Engineer: This site mixes acidic side chains with prolines, glycines and exposed backbone, mostly in loops. How does a nanobody satisfy the polar groups while covering the nonpolar ones?

The target is a class IV aminotransferase from Streptomyces albidoflavus, possibly one domain of it: PRSTLPRPSAASDAYQRPPPHGPLRVRSVVHRRDLPEVKSVGLCPTLRLRRQAQRAGYDDVLFTGPDGDILEGGTWNVGLVRGGEVVWPGGEVLAGTTRQLLRRATDGPTELVGLADLDSVEAVFATNAAVGVRPVTGIDDREFPAAHPSVSRLAEIYQALPGSPL

The starting nanobody is: QVQLQESGGGLVQPGGSLRLSCAASGSISLIKIMGWYRQVPGKERELVATINRDGITSFADSARGRFTISRGNAKNTVYLQMNNLKPEDTAVYYCWSFSRIRRGGETWGQGTQVTVSS

The predicted pose of the binder on its target:
């Protein structure tokens, strides 16, 4: 066990055999709805916020509502594990195709989950057609494990779906 | 800082049972989730089971139905009950915890050997 000691070795199942995308550490940003173009993917404000987060040492942004309700990432949907089960944010999100497929395949519930609820969240993941299922190991200064049995099962379901981009 | 100490490993015949224990010490109030991994020599560690602060459990497919995970009264000890053991369950079992601490929230025990052999 010493030659395979914890942090690098434990994370290394995904890391030593790296998938195309590693874990994400994200910064939360309040999403304001007073801009009509918020629903247009790829707009300058989203890219600007991502670059700002990257300059601050994060990989991407996670949008929240004004009260801290978790919504979605810049180019991905977020999922969470609470009580051992995968739950999806229930606010106004742009539900991507991958989220829709995974929810349909697993019948997963939608819930309001806020930043204040993160202490009860066991794991966090990102999903979209480009990434599949990718762990989120940090939101602001809170950390999450890179693996969880519920997320691994979801990733296996994704890889088994017909036409999945693998 | 959290420290983890495993016990309960050993040699057992196929079909037998073992109970692993993991005692946590240090900053245990910050622990968000605990669990067990295992590693067969030459293979990568695999997650076996987790238990959160509320006692809710999750299991890898390989463990589901045969293993249970539980928490002791003080919430600083976690048990893995392994029943109907098979030779493929032979591995070093590691206790694992994840705390709310910024950076370095993950902690591992030193491991305990489980050998299932006739």
């Amino acid at each position: 066990p010493r030659s395979t000691l914890p942090r690098p070795s434990a994370a290394s199942d995904a890391y030593q055999r790296p998938p195309p995308h590693g874990p994400l550490r994200v910064r939360s940003v309040v999403h304001r709805r007073d801009l009509p173009e918020v629903k247009s993917v790829g707009l300058c404000p989203t890219l600007r916020l991502r670059r700002q987060a990257q300059r601050a040492g994060y990989d991407d942004v996670l949008f929240t509502g004004p009260d801290g309700d978790i919504l979605e990432g810049g180019t991905w949907n977020v999922g969470l594990v609470r009580g051992g089960e995968v739950v999806w944010p229930g606010g106004e999100v742009l539900a991507g195709t991958t989220r829709q497929l995974l929810r349909r395949a697993t019948d997963g519930p939608t819930e309001l989950v806020g930043l204040a609820d993160l202490d009860s969240v066991e794991a966090v993941f990102a999903t979209n057609a480009a990434v599949g299922v990718r762990p989120v190991t940090g939101i602001d200064d809170r950390e999450f494990p890179a693996a969880h049995p519920s997320v691994s099962r979801l990733a296996e379901i994704y890889q088994a779906l017909p036409g999945s981009p693998l | 800082q959290v420290q983890l100490q495993e016990s309960g490993g050993g040699l057992v015949q196929p079909g037998g049972s073992l109970r692993l224990s993991c005692a946590a010490s240090g900053s245990i109030s910050l622990i968000k989730i605990m669990g067990w991994y295992r590693q067969v020599p030459g293979k990568e560690r695999e997650l076996v089971a987790t238990i959160n602060r509320d006692g809710i459990t999750s299991f890898a497919d390989s463990a589901r139905g045969r293993f249970t995970i539980s928490r002791g009264n003080a919430k600083n000890t976690v048990y893995l009950q392994m029943n109907n053991l098979k030779p493929e369950d032979t591995a070093v079992y590691y206790c694992w915890s994840f705390s709310r601490i910024r950076r370095g929230g993950e902690t591992w025990g030193q491991g305990t050997q489980v050998t299932v052999s006739s």

Analyst: All structures and changes in binding here are computed, and none is confirmed by measurement. Numbering runs sequentially along each chain, without an antibody scheme. Each variant is built on and compared with the incumbent, the best design so far.

Engineer: The first variant combines N52→G in CDR2 with R100→H and R102→Y in CDR3. N52 hydrogen-bonds to the target's E122, R100 rests against its D119, and R102 forms a salt bridge with its D141. What happens?

Analyst: Predicted affinity is far lower, and no reliable binding pose emerges. Glycine cannot replace the side-chain hydrogen bond, nor tyrosine the salt bridge, but the three mutations share the blame. The starting design stays.

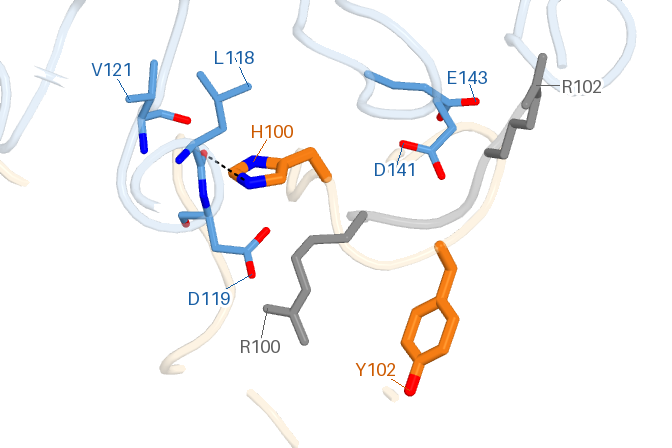
R100→H and R102→Y near target D119, D141 and E143, with old side chains gray, new ones orange and target residues blue. Throughout, dashed lines are the polar contacts of just the one model drawn; the text counts only contacts that most of the models share.

Engineer: What about N52→K alone, putting a positive charge where asparagine meets the target's E122?

Analyst: It is predicted to be severely damaging, and the binder's placement becomes uncertain. Lysine beside glutamate sounds attractive, but its longer chain may overshoot the spot where the short amide bonds.

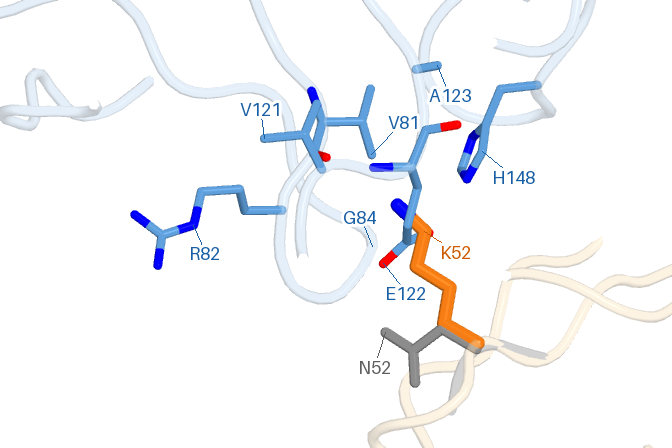
N52→K laid onto the earlier pose, near target G84, E122 and H148.

Engineer: Next is R100→S, shortening the side chain that lies against the target's D119.

Analyst: This variant outperforms the start in silico and becomes the incumbent. Serine only grazes D119, while the binder's F59 gains a backbone hydrogen bond to the target's R153. Removing a bulky arginine may let the whole binder settle differently.

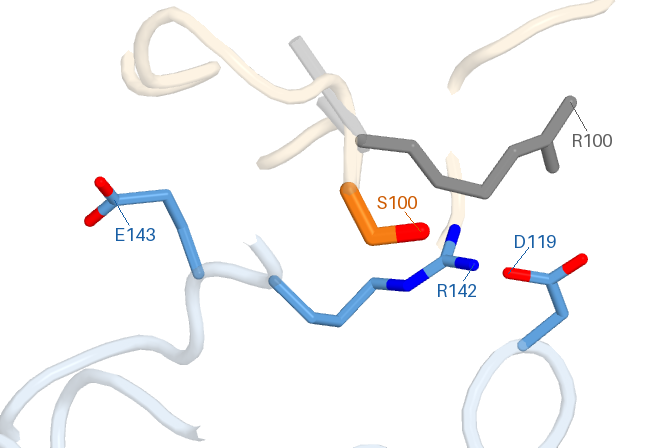
R100→S beside target D119, R142 and E143.

Engineer: In CDR2, I56 touches the target's G83 and S58 sits against its P149. How do I56→V and S58→F fare together?

Analyst: They underperform badly in silico, with no dependable model of the complex. A phenyl ring may not fit beside P149, although the shorter valine could also contribute.

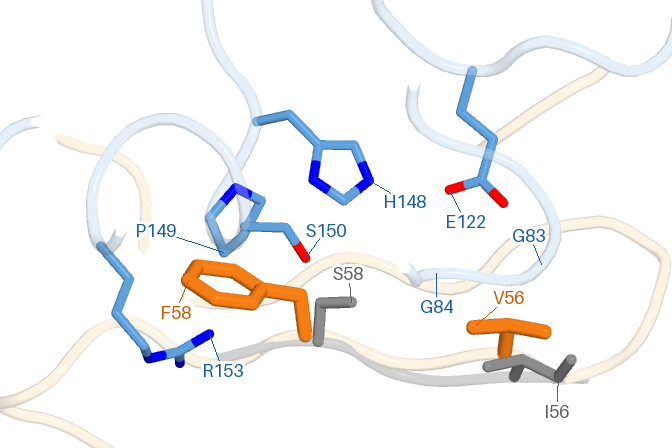
I56→V and S58→F laid onto the earlier pose, near target G83, P149 and S150.

Engineer: K32 in CDR1 hydrogen-bonds to the backbone of the target's V121. What does K32→M do?

Analyst: Predicted affinity falls sharply, and the pose cannot be trusted. Methionine has much of lysine's reach but no amino group, which suggests that the charged, hydrogen-donating tip matters.

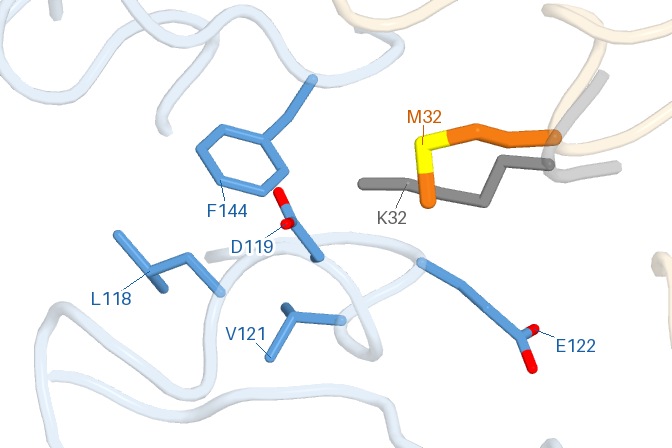
K32→M near target D119, V121 and E122.

Engineer: And F98→V? That CDR3 ring lies across the target's E143, F144 and P145.

Analyst: The mutation is predicted to be strongly deleterious and yields no convincing pose. Valine keeps the hydrophobic character but is probably too short to cover this stretch of loop.

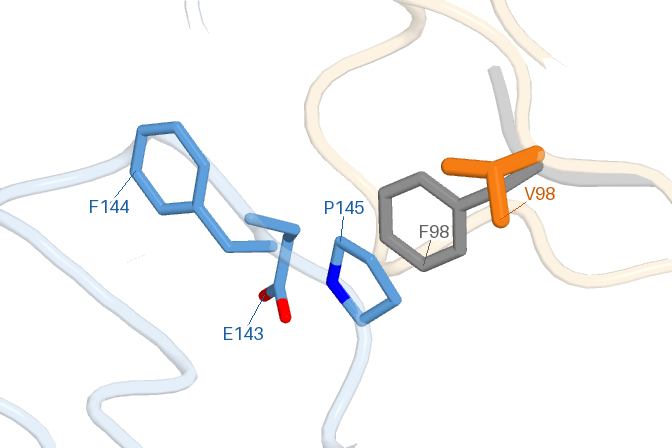
F98→V laid onto the earlier pose, beside target E143, F144 and P145.

Engineer: Suppose F98→Y keeps a ring at that position, paired with G104→K, where the glycine just brushes the target's E143.

Analyst: Predicted affinity is again much lower, and the docking is unresolved. The added hydroxyl might lack room or a partner, or lysine might disturb CDR3. This pair cannot separate those explanations.

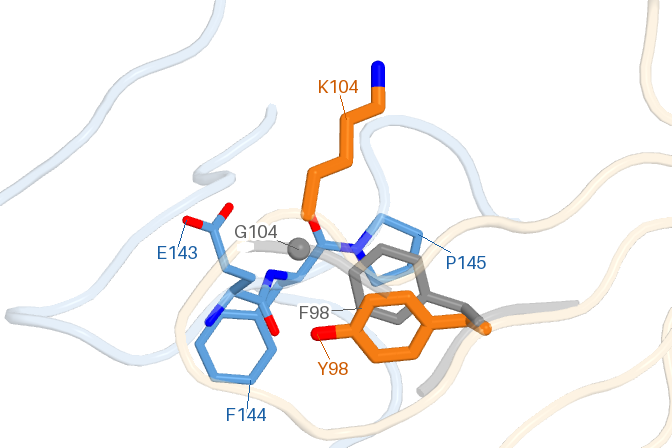
F98→Y and G104→K laid onto the earlier pose, near target E143, F144 and P145.

Engineer: What does G104→T do by itself, at that same marginal contact with E143?

Analyst: It is predicted to be neutral, so the incumbent keeps its glycine. Threonine also makes only glancing contact with E143. The position evidently accepts a small side chain without profiting from it.

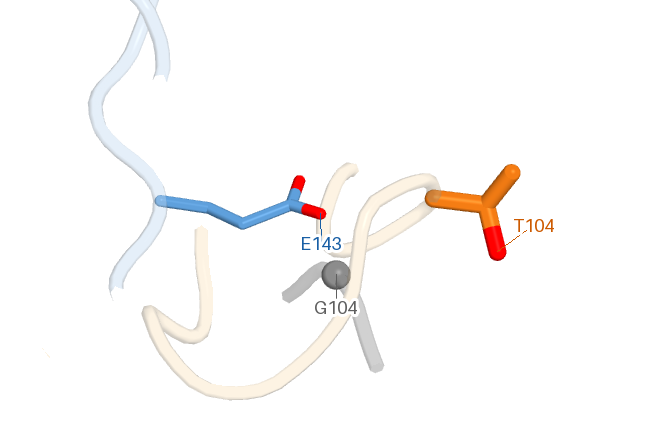
G104→T beside target E143.

Engineer: Now N52→R comes with I101→A. The asparagine bonds to the target's E122, while the CDR3 isoleucine hardly reaches its E143.

Analyst: The pair is predicted to be highly damaging, leaving no credible pose. Given the lysine result, I suspect the long arginine, but the alanine is not cleared.

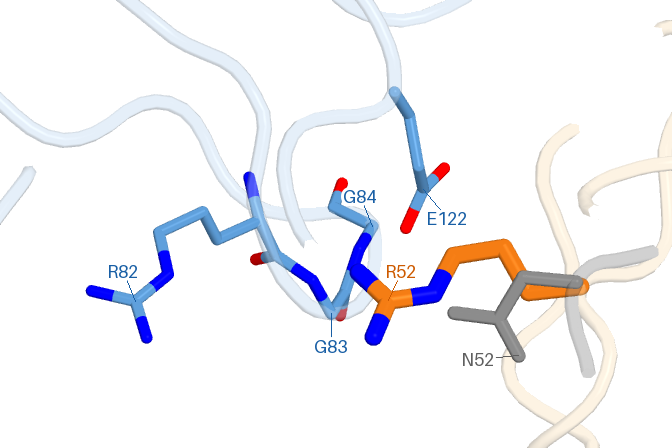
N52→R laid onto the earlier pose, near target G83, G84 and E122.

Engineer: N52→K returns, this time with serine at binder position 100. Does that background change the effect of replacing E122's partner?

Analyst: The variant underperforms by a wide margin in silico, again without a trustworthy pose. In both backgrounds, opposite charge seems a poor substitute for asparagine's geometry.

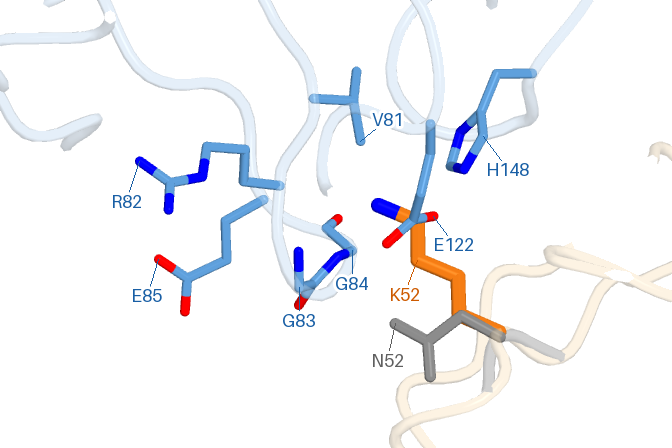
N52→K laid onto the earlier pose, near target G84, E85 and E122.

Engineer: Take I33→L in CDR1 with G55→D in CDR2. I33 leans on the target's E122, and G55 has no consistent contact.

Analyst: Predicted affinity is higher, and both mutations enter the incumbent. L33 still leans on E122, and D55 has no lasting partner either. Leucine might fit better or aspartate might favor the loop's shape, but the contacts do not explain the gain.

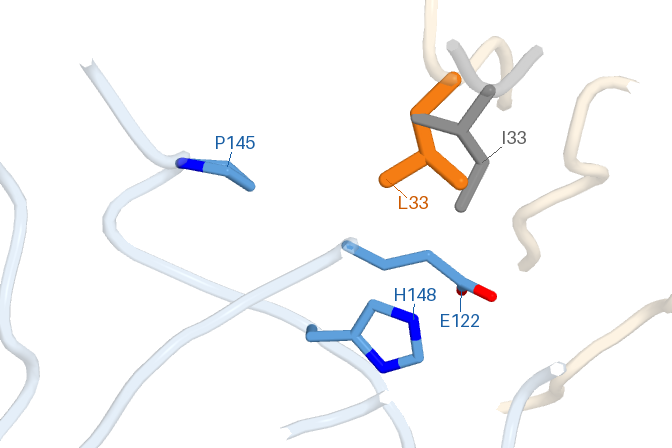
I33→L near target E122, P145 and H148.

Engineer: What if K32→D reverses the charge of the residue bonded to the target's V121 backbone?

Analyst: That is predicted to be very deleterious. The binder shifts, D32 merely skims the target's A160, and L33 loses its contact with E122. Aspartate cannot donate lysine's hydrogen bond and may be repelled by nearby acids. Like methionine, it points to a need for the amino group.

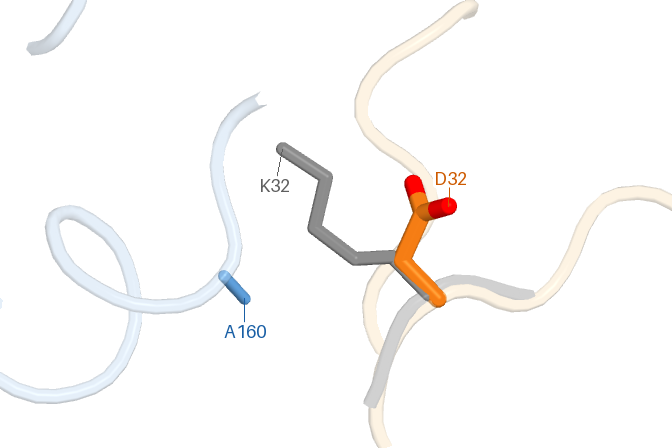
K32→D near target A160, with the old binder laid onto the new pose.

Engineer: Consider I56→H, S58→A and S100→N together. I56 contacts the target's G83, S58 contacts P149, and S100 lightly touches D119, R142 and E143.

Analyst: The combination is predicted to be beneficial and becomes the incumbent. H56 and A58 preserve the contacts with G83 and P149, while N100 adds a hydrogen bond to the backbone of E143. That bond is a plausible source of the gain, and a methyl group suits a proline ring, but no mutation is isolated.

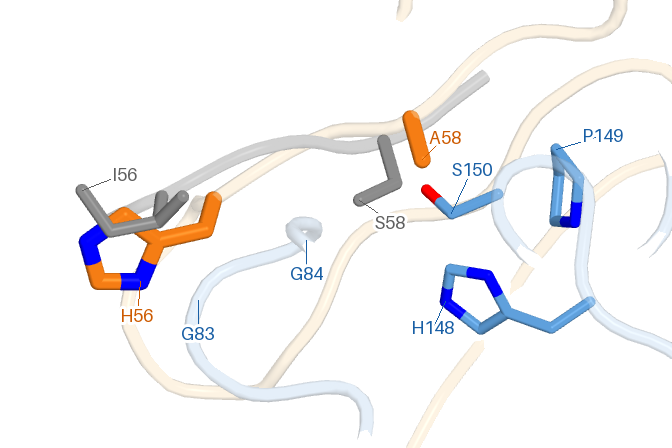
I56→H and S58→A near target G83, P149 and S150.

Engineer: A58→S and N100→R restore two starting residues, replacing the alanine on the target's P149 and the asparagine bonded to its E143. Where does that lead?

Analyst: Predicted affinity is lower, so the incumbent stands. S58 keeps the P149 contact and hydrogen-bonds to the target's S150 and G84 backbone. R100 trades the E143 bond for contact with D119, and the binder's R102 regains its salt bridge to D141. Added polar contacts need not pay off, perhaps because they cost bonds to water. Arginine at 100 is the suspect from earlier, though serine may contribute.

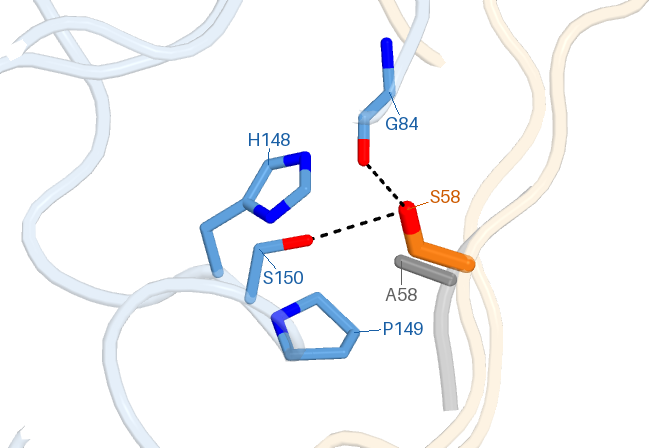
A58→S near target G84, P149 and S150.

Engineer: How about N52→W, offering the target's E122 an indole in place of the amide that bonds to it?

Analyst: It is predicted to be heavily damaging, with no well-defined complex. Tryptophan can donate a hydrogen bond, but probably not from the same spot. Every replacement tried here is either much larger than asparagine or has no side chain, so a close fit seems necessary.

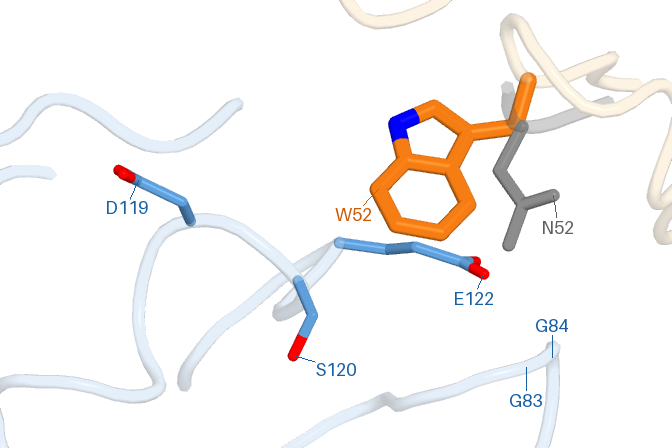
N52→W near target G83, G84 and E122.

Engineer: Then come L33→Y, T50→Q and R102→K. L33 sits on the target's E122, T50 in CDR2 sits on its P149, and R102 now scarcely meets its E143.

Analyst: This variant underperforms severely in silico and has no reliable placement. Tyrosine and glutamine both add bulk at existing contacts, so crowding is a reasonable guess. The lysine's share is unknown.

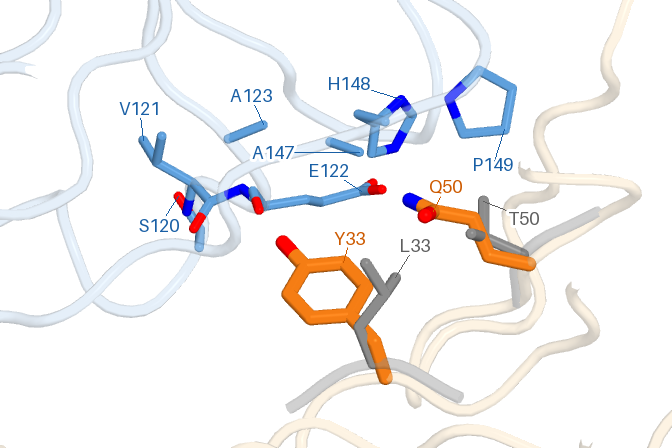
L33→Y and T50→Q laid onto the earlier pose, near target E122, H148 and P149.

Engineer: Binder residues T50 and A58 both touch the target's P149. What follows from T50→P with A58→P?

Analyst: Predicted affinity drops steeply, and the pose is uncertain. Proline removes a backbone hydrogen-bond donor and restricts the chain, so either mutation could distort the strands that support CDR2.

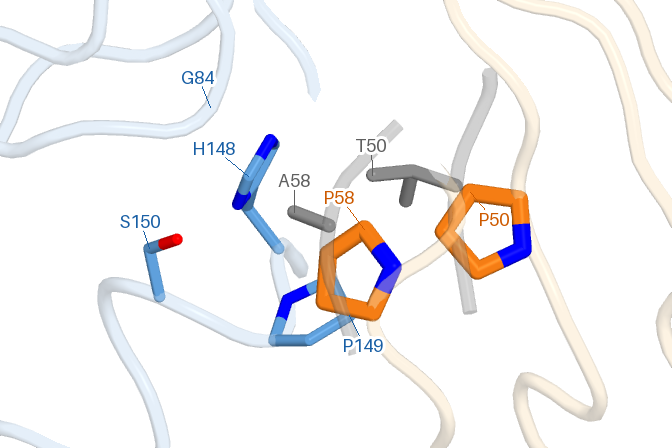
T50→P and A58→P near target H148, P149 and S150.

Engineer: And H56→D, at the residue resting on the target's G83?

Analyst: It is predicted to be tolerated, with essentially no change, so histidine stays. Aspartate maintains the G83 contact, suggesting that this spot depends little on a ring or on charge.

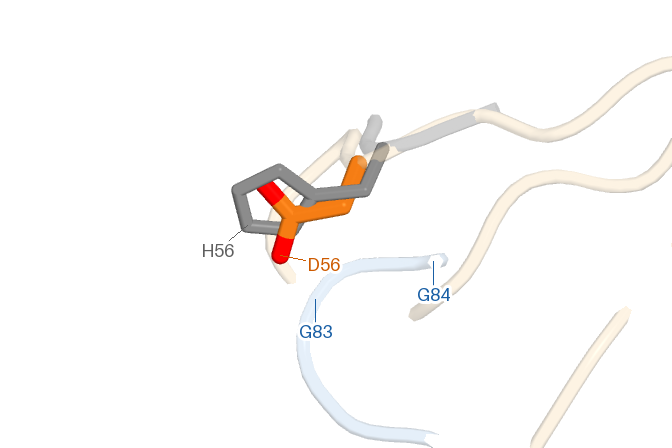
H56→D beside target G83 and G84.

Engineer: Which design is best overall?

Analyst: The incumbent, which differs from the start by I33→L, G55→D, I56→H, S58→A and R100→N. Its predicted affinity is far higher than the start's, and its interface is modelled with confidence.

Its sequence is: QVQLQESGGGLVQPGGSLRLSCAASGSISLIKLMGWYRQVPGKERELVATINRDDHTAFADSARGRFTISRGNAKNTVYLQMNNLKPEDTAVYYCWSFSNIRRGGETWGQGTQVTVSS

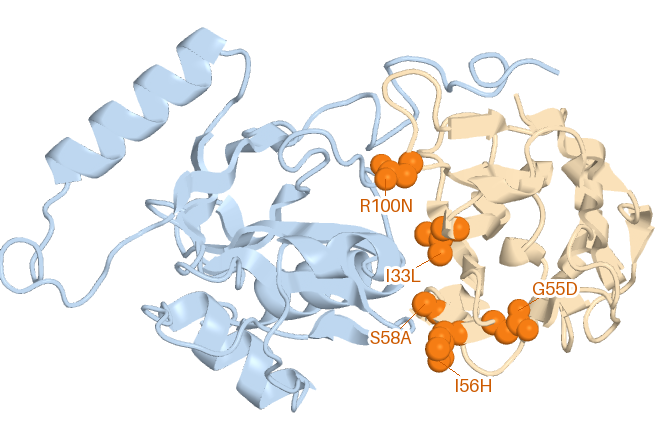
The final complex, with the target pale blue, the binder pale orange and side chains that differ from the start as orange spheres.

Engineer: So what does this target want from a binder?

Analyst: Around the target's V121 and E122, the predictions favor precisely placed hydrogen-bond donors: binder K32 for the backbone and N52 for the glutamate, with an aliphatic residue such as L33 alongside. On the target's E143 to P145 loop, they favor the ring of binder F98, accompanied by W96, and a compact polar residue at 100, with asparagine able to reach the backbone.

The target's P149 is covered by the binder's small T50 and A58 and by framework L47. Framework D61 forms a salt bridge with the target's R153, though L47, D61 and W96 are never varied. Binder positions 56 and 104 allow some latitude.

The predictions argue against losing the amino group at 32, enlarging 52, shrinking 98 or keeping arginine at 100. Bulky residues or prolines facing P149 also look risky, although that evidence comes only from combined mutations. Despite the site's acids, the predictions favor fit and hydrogen-bond geometry over simply adding positive charge.